Notes on a nanobody against the CRISPR protein Cmr5

The target is Cmr5 from Paenibacillus aquistagni, a small, mostly helical subunit of the type III-B CRISPR machinery. The binder is a nanobody. Structures and outcomes here are all computed, not measured, so real binding could differ from what the model predicts.

Target sequence: MKSIDHHYAKVAYQCVMQQSEATGSEAESYGRLCHKFPSMVMLNGLRLTATYFYSNHKEDPAYLRYLEDMGQALNFAEWNNIPDAEYRHLSRNALQASIWFKRYAEAILHVNAEQISLYKEGAQK

Starting nanobody: QVQLQESGGGLVQAGGSLRLSCAASGSTVSGNKTTWYRQAPGKQREWVATMTRKGKGYYASSVEGRFTLSRDNAKNTVYLQMNSLKPEDTAVYYCNLLTDDGSYWGQGTQVTVSS

Numbers run sequentially along each chain as shown, not by an antibody scheme.

The chemical problem is a helical surface that is mostly polar. The target offers glutamines (Q14, Q18, Q72), acids (E21, E68, D69) and bases (K10, R65), with only small greasy patches around V11 and L64. A binder has to match charges, satisfy the glutamines and still bury some surface. In the starting model, binder K33 in CDR1 pairs with target D69, D100 in CDR3 with target R65, and framework E64 with target K10. Binder W47 lies against target H7, V11 and Q72, while L98 in CDR3 covers target L64 and E68. CDR2 runs along the glutamines. Each trial below starts from the running best, which at first is this design.

Trial 1 makes the swap T50→N in CDR2. It is predicted to be strongly advantageous, and N50 enters the running best. The old threonine hydrogen-bonds to target Q72; the new asparagine bonds to both Q14 and Q72. A likely reason is that its polar amide suits a surface lined with glutamines.

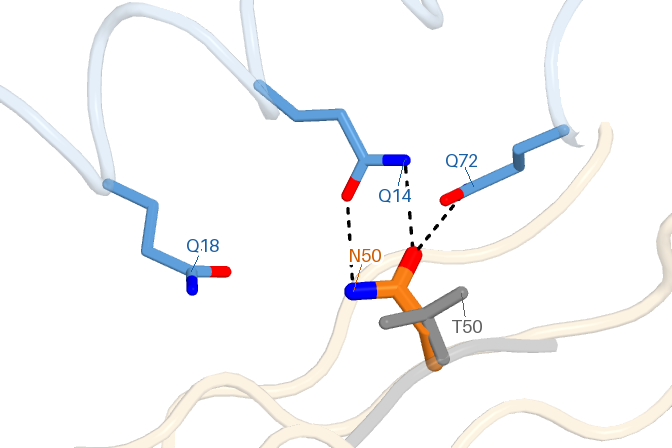
Close-up of T50→N, with the old side chain in gray, the new one in orange and target residues Q14, Q18 and Q72 in blue. Each close-up shows one of several predicted models, with close polar atoms joined by dashes; only those that persist from model to model count as bonds in the text.

Trial 2 makes the swap S103→Y in CDR3. By the score it is far inferior, so S103 stays. That serine hydrogen-bonds to target E68 and rests against it. With tyrosine the model gives no placement it can trust, so the new contacts can't be read. The much larger side chain may simply not fit where a small one sits.

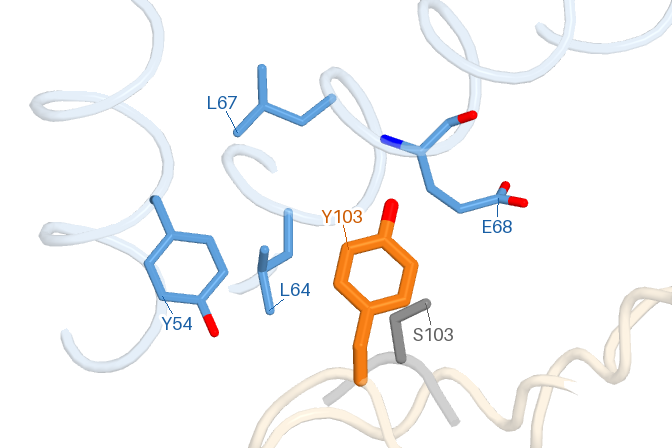
Close-up of S103→Y, with target residues Y54, L64, L67 and E68.

Trial 3 combines Y58→F in CDR2 with D100→G/G102→E in CDR3. Predicted affinity is lower, and the running best is unchanged. F58 still lies against target Q14, as Y58 does. G100 loses the salt bridge to target R65 and most of the contact with P61, while E102 gains a salt bridge to target K58. The new charge pair apparently doesn't make up for the whole set of changes, though the trial can't say which swap costs most.

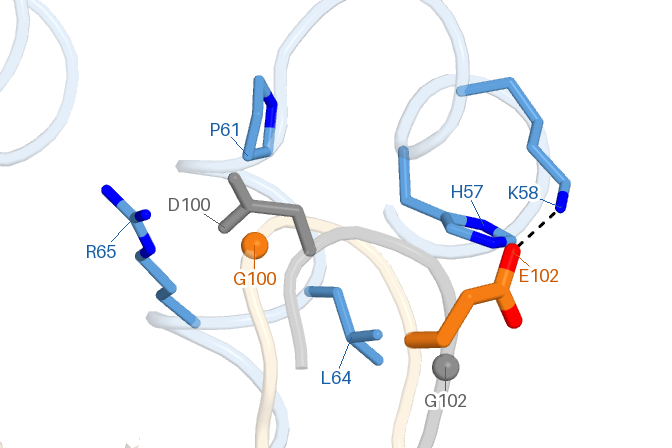
Close-up of D100→G/G102→E, with target residues H57, K58, P61, L64 and R65.

Trial 4 makes the swap Y58→W in CDR2. It is expected to enhance affinity, and W58 joins the running best. Tyrosine covers target Q14 alone; tryptophan covers Q14 and also reaches Y13. The larger aromatic surface probably accounts for the gain.

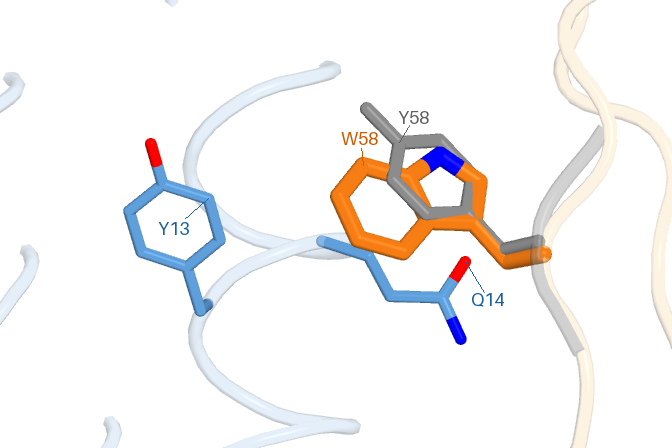
Close-up of Y58→W, with target residues Y13 and Q14.

Trial 5 makes the swap N96→H in CDR3. It is predicted to be tolerated, with affinity about level, and the running best keeps N96. The asparagine has no steady contact with the target, and the histidine only grazes E68. So little contact on either side fits so little change.

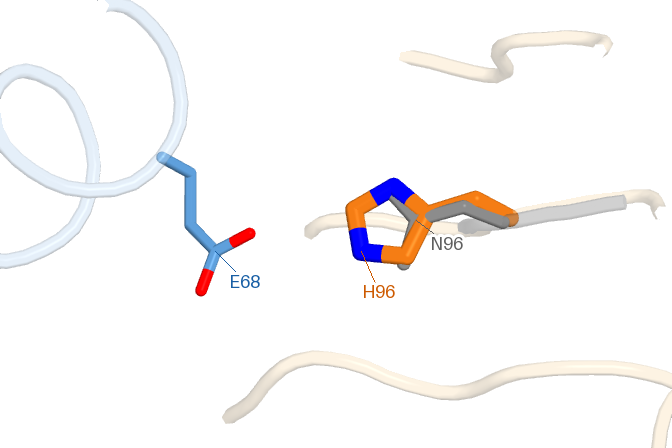
Close-up of N96→H, with target residue E68.

Trial 6 returns to position 50 with N50→R. The swap is predicted to be severely damaging, and N50 stays. The asparagine's bonds to target Q14 and Q72 are what is at stake, and the arginine has no reliable modelled position to compare with them. Its greater length and its charge may both be poorly suited to this spot.

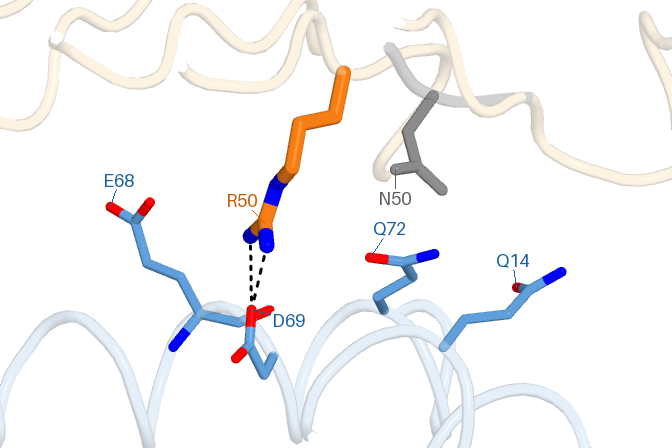
Close-up of N50→R, with target residues Q14, E68, D69 and Q72.

Trial 7 combines N50→T/R53→K in CDR2 with G102→Q in CDR3. Together they are expected to hurt affinity badly, and none is kept. N50→T undoes the swap from trial 1, which fits a loss, but the other two may contribute. The model is not sure of the resulting complex, so the contacts don't settle the matter.

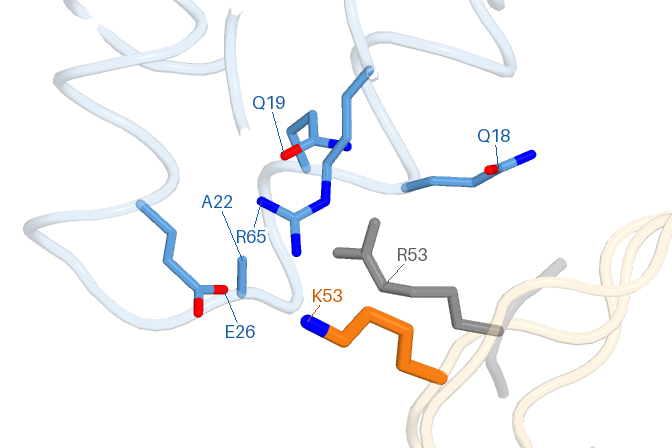
Close-up of R53→K, with target residues Q18, Q19, A22, E26 and R65.

Trial 8 makes the swap L98→F in CDR3. Predicted affinity is much lower, and L98 stays. Phenylalanine keeps the leucine's contacts with target L64 and E68 and adds R65, and W58 gains M17 and Q18. Elsewhere, however, the side chain of binder Q44 loses its hydrogen bonds to the target backbone at L74 and N75, and W47 loses V11. The bulkier ring may shift the binder enough to weaken its far edge.

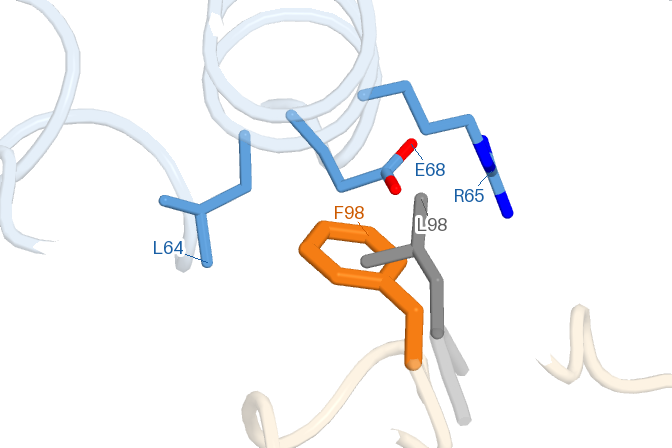
Close-up of L98→F, with target residues L64, R65 and E68.

Trial 9 combines K33→P in CDR1 with N50→A/T52→I in CDR2. The set is far inferior by the score, and the running best stands. K33 holds target D69 and Q72, N50 bonds to Q14 and Q72, and T52 rests on Q18. All three replacements lack the polar side-chain groups found there, a plausible reason for the loss. The new complex isn't modelled with confidence, and the shares of the three can't be separated.

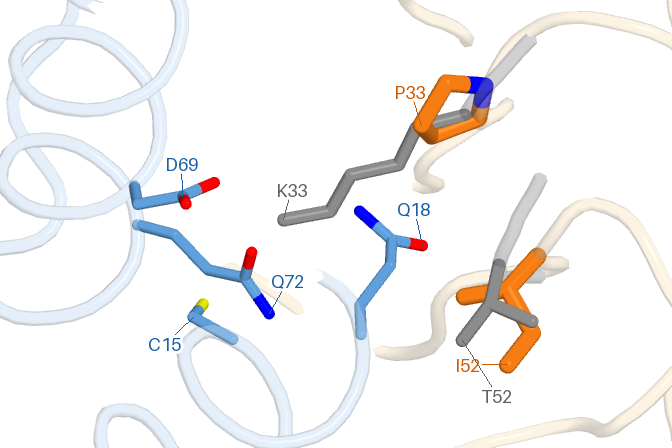
Close-up of K33→P/T52→I, the variant laid onto the earlier design's pose, with target residues C15, Q18, D69 and Q72.

Trial 10 makes the swap W58→Q in CDR2. It is expected to reduce affinity sharply, and W58 stays. The glutamine still touches target Q14 and its side chain bonds to the backbone there, but contact with Y13 is gone. Binder Q44 also trades its contacts at target L74 and N75 for a bond to E86. One hydrogen bond seems a poor exchange for a broad aromatic surface.

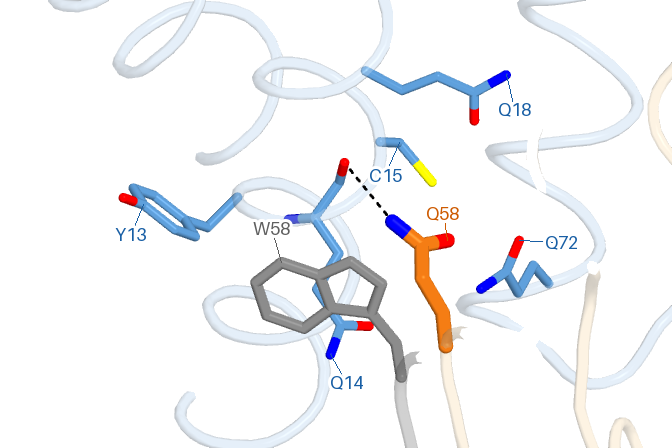
Close-up of W58→Q, with target residues Y13, Q14, C15, Q18 and Q72.

Trial 11 makes the swap R53→L in CDR2. The prediction is strongly damaging, and R53 is retained. The arginine's backbone hydrogen-bonds to target Q18, and its side chain sits near the like charge of R65. Leucine keeps only a light touch on Q18. Because the lost bond belongs to the backbone, and a like charge is removed as well, side-chain chemistry alone doesn't explain the size of the drop.

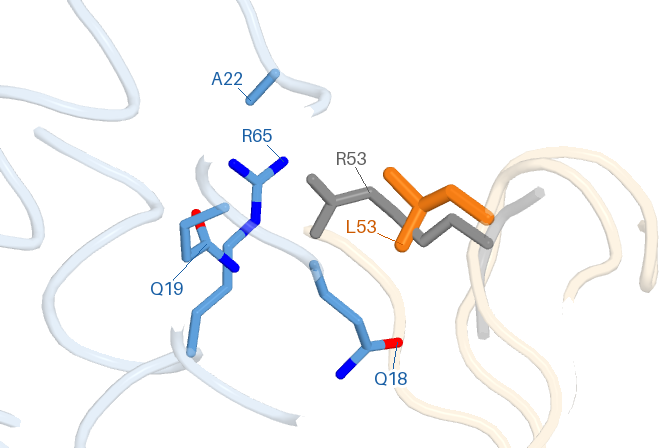
Close-up of R53→L, with target residues Q18, Q19, A22 and R65.

Trial 12 makes the swap K33→Q in CDR1. Predicted affinity falls far below the running best, which keeps K33. Lysine forms a salt bridge with target D69 and a hydrogen bond to Q72; glutamine only grazes D69, Q72 and Q18. Binder Q44 also lets go of target L74 and N75. Glutamine is neutral and can't replace the charge pair, which probably matters most here.

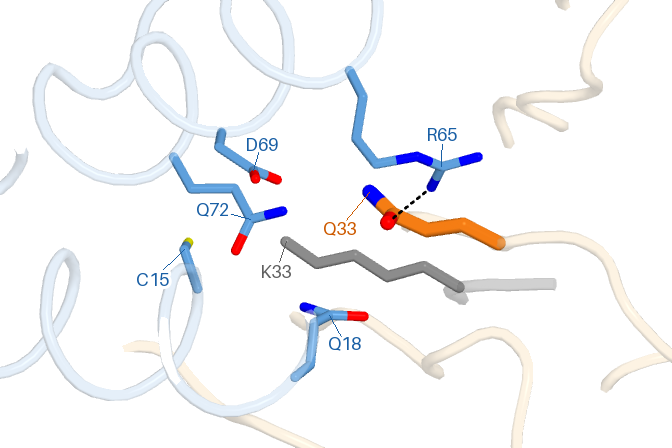
Close-up of K33→Q, with target residues C15, Q18, R65, D69 and Q72.

Trial 13 combines T52→S in CDR2 with N96→H/L98→V in CDR3. The trio is superior by the score, and all three swaps enter the running best. S52 still rests on target Q18 and now hydrogen-bonds to E21. V98 keeps the leucine's contacts with L64 and E68, and H96 lightly touches E68. Nearby, R53 gains a bond to target Q19, W58 gains M17, and N50 exchanges Q14 for Q18 while holding Q72. The extra polar contacts along CDR2 may help, but the credit belongs to the set; only N96→H has been tried alone, with no clear effect.

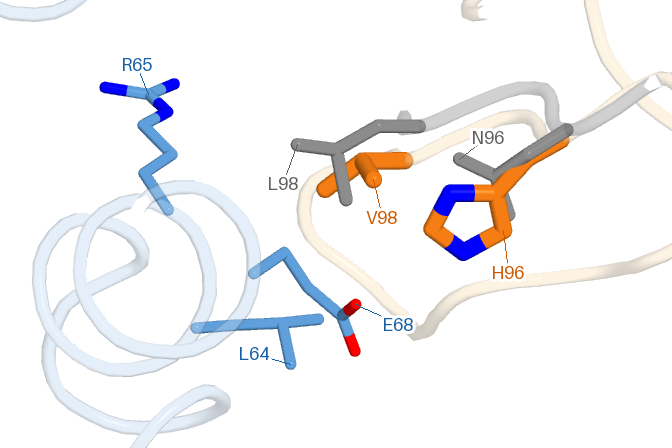
Close-up of L98→V/N96→H, with target residues L64, R65 and E68.

Trial 14 combines K33→Q in CDR1, R53→K in CDR2 and H96→N in CDR3. The combination is predicted to be very damaging, and the running best is unchanged. K33→Q already costs a great deal by itself in trial 12, so losing the pair with target D69 again is a likely factor. R53 now also has a salt bridge to target E26 and a bond to Q19. No dependable model of the variant shows whether K53 could keep either.

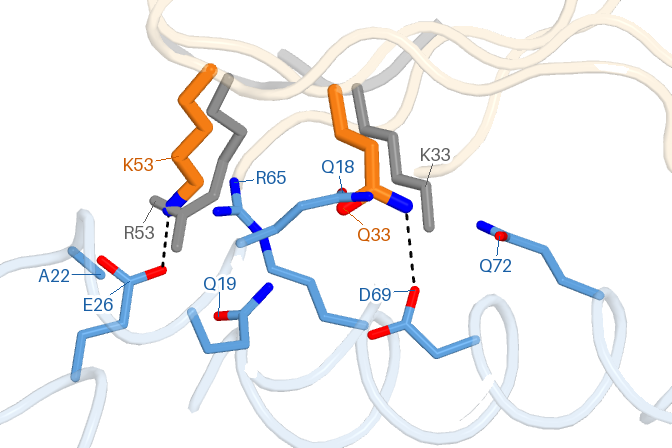
Close-up of R53→K/K33→Q, with target residues Q18, Q19, A22, E26, R65, D69 and Q72.

Trial 15 makes the swap W58→N in CDR2. It is expected to hurt affinity greatly, so W58 remains. The tryptophan covers target Q14, M17 and Q18; the asparagine only brushes Q14 and Q18. New contacts appear elsewhere, including a salt bridge between binder R45 and target E78, yet they don't rescue the prediction. A small polar side chain probably buries too little here.

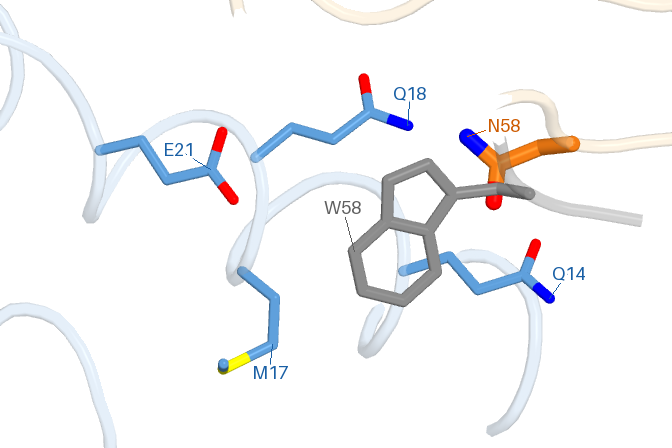
Close-up of W58→N, with target residues Q14, M17, Q18 and E21.

Trial 16 combines N50→L/W58→N in CDR2 with D100→V in CDR3. By the score the set is far inferior, and nothing is carried forward. W58→N is heavily damaging alone, so it likely contributes. The other two swaps put greasy side chains where N50 bonds to target Q18 and Q72 and where D100 pairs with R65. Their separate costs stay unknown, and the variant's modelled placement is unreliable.

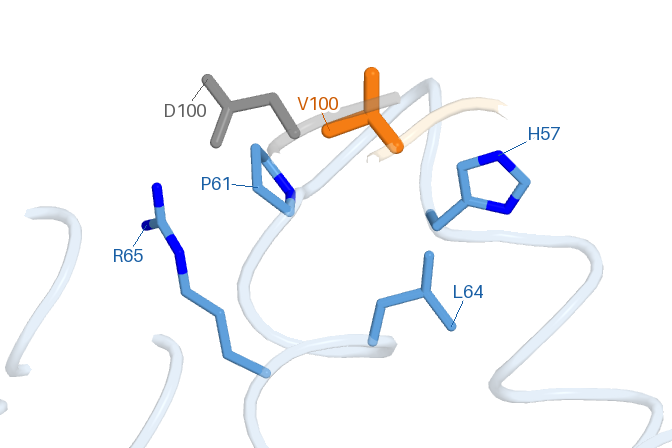
Close-up of D100→V, with target residues H57, P61, L64 and R65.

Trial 17 makes the swap V98→M in CDR3. It is predicted to reduce affinity by a wide margin, and V98 stays. Methionine still covers target L64 and E68 and adds R65, but binder S103 no longer rests against E68. The longer side chain may crowd its neighbor, though the contacts alone hardly account for so large a drop.

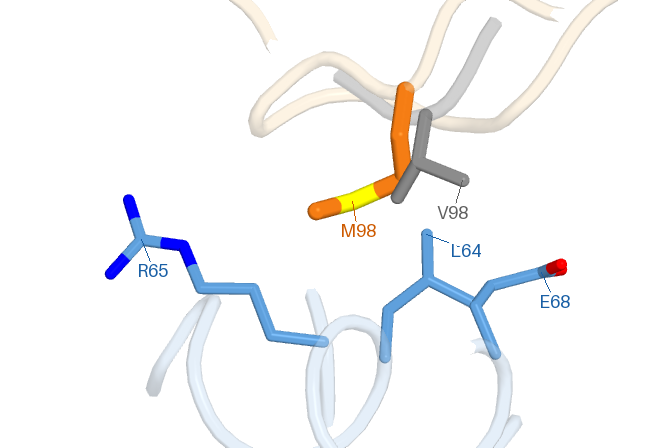
Close-up of V98→M, with target residues L64, R65 and E68.

Trial 18 makes the swap K33→D in CDR1. The effect is predicted to be severely damaging, and K33 is kept. Lysine's positive charge pairs with target D69; aspartate would bring a negative charge toward another negative one. Repulsion is the likely reason, although the model doesn't place the variant with confidence.

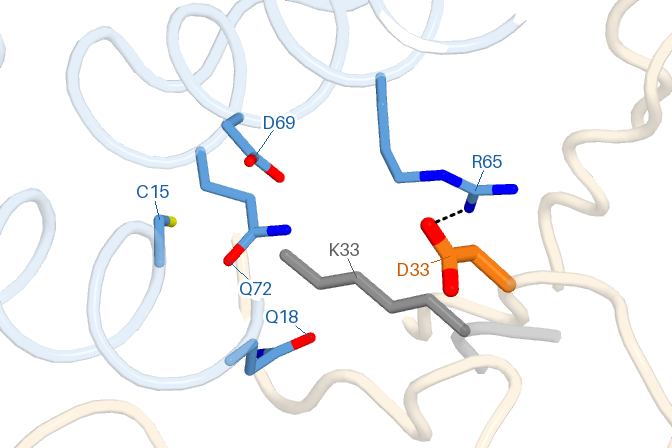
Close-up of K33→D, with target residues C15, Q18, R65, D69 and Q72.

Trial 19 combines T35→V in CDR1, Y59→L in CDR2 and G102→V in CDR3. Predicted affinity is far lower, and the running best holds. V35 touches target Q72 as lightly as T35 does, and V102 only grazes Y54 and L64. L59 loses the backbone hydrogen bond that Y59 makes to target Q14, and R53 loses its bond to Q19. Binder K33 and H96 gain bonds to target Q18 and E68, so the contacts are mixed and don't single out a cause.

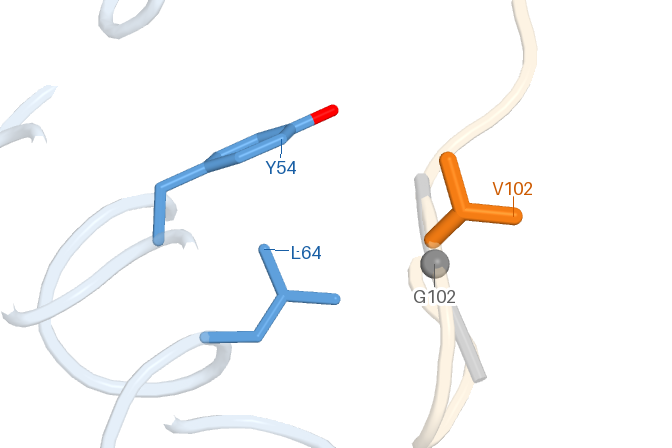
Close-up of G102→V, with target residues Y54 and L64.

The overall best is the design from trial 13, which differs from the start by T50→N, T52→S, Y58→W, N96→H and L98→V. Its predicted affinity is far higher than the starting design's, and its interface is modelled with confidence.

Final nanobody: QVQLQESGGGLVQAGGSLRLSCAASGSTVSGNKTTWYRQAPGKQREWVANMSRKGKGWYASSVEGRFTLSRDNAKNTVYLQMNSLKPEDTAVYYCHLVTDDGSYWGQGTQVTVSS

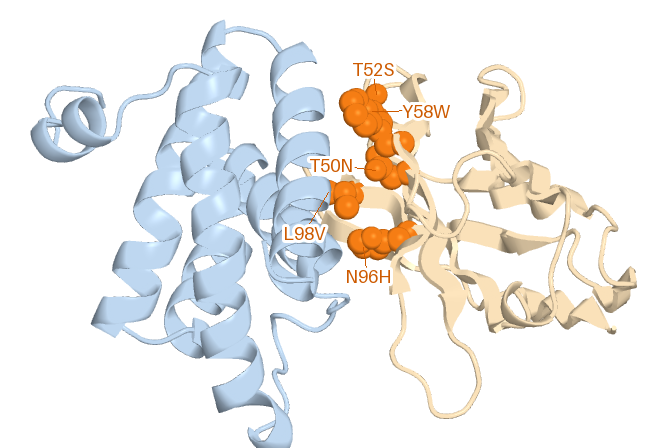
The whole final complex, with the target in pale blue, the binder in pale orange and the side chains that differ from the start as orange spheres.

What this target wants, as far as the predictions favor, is a binder that matches its charges and covers its glutamines. Position 33 needs a positive side chain for target D69: neutral glutamine and negative aspartate both lose heavily on their own. Position 50 favors asparagine, a compact polar residue that can serve two glutamines; arginine is strongly disfavored, and threonine, alanine and leucine appear only in losing combinations. Position 58 wants a broad aromatic, with tryptophan ahead of tyrosine and both glutamine and asparagine far behind.

Position 53 favors arginine. Leucine fails there alone, while lysine has been tried only alongside other swaps. Position 98 calls for a modest aliphatic side chain against target L64 and E68: phenylalanine and methionine touch more of the target and still score much worse, and valine's benefit comes only as part of a trio. At position 103, small serine beside target E68 is much preferred to tyrosine. Keeping D100 opposite target R65 looks prudent, though it has been replaced only in combinations.

The things to avoid are losing or reversing the charge at 33, shrinking the aromatic at 58, and adding bulk at 98 or 103. A longer list of contacts is no guarantee of a better prediction.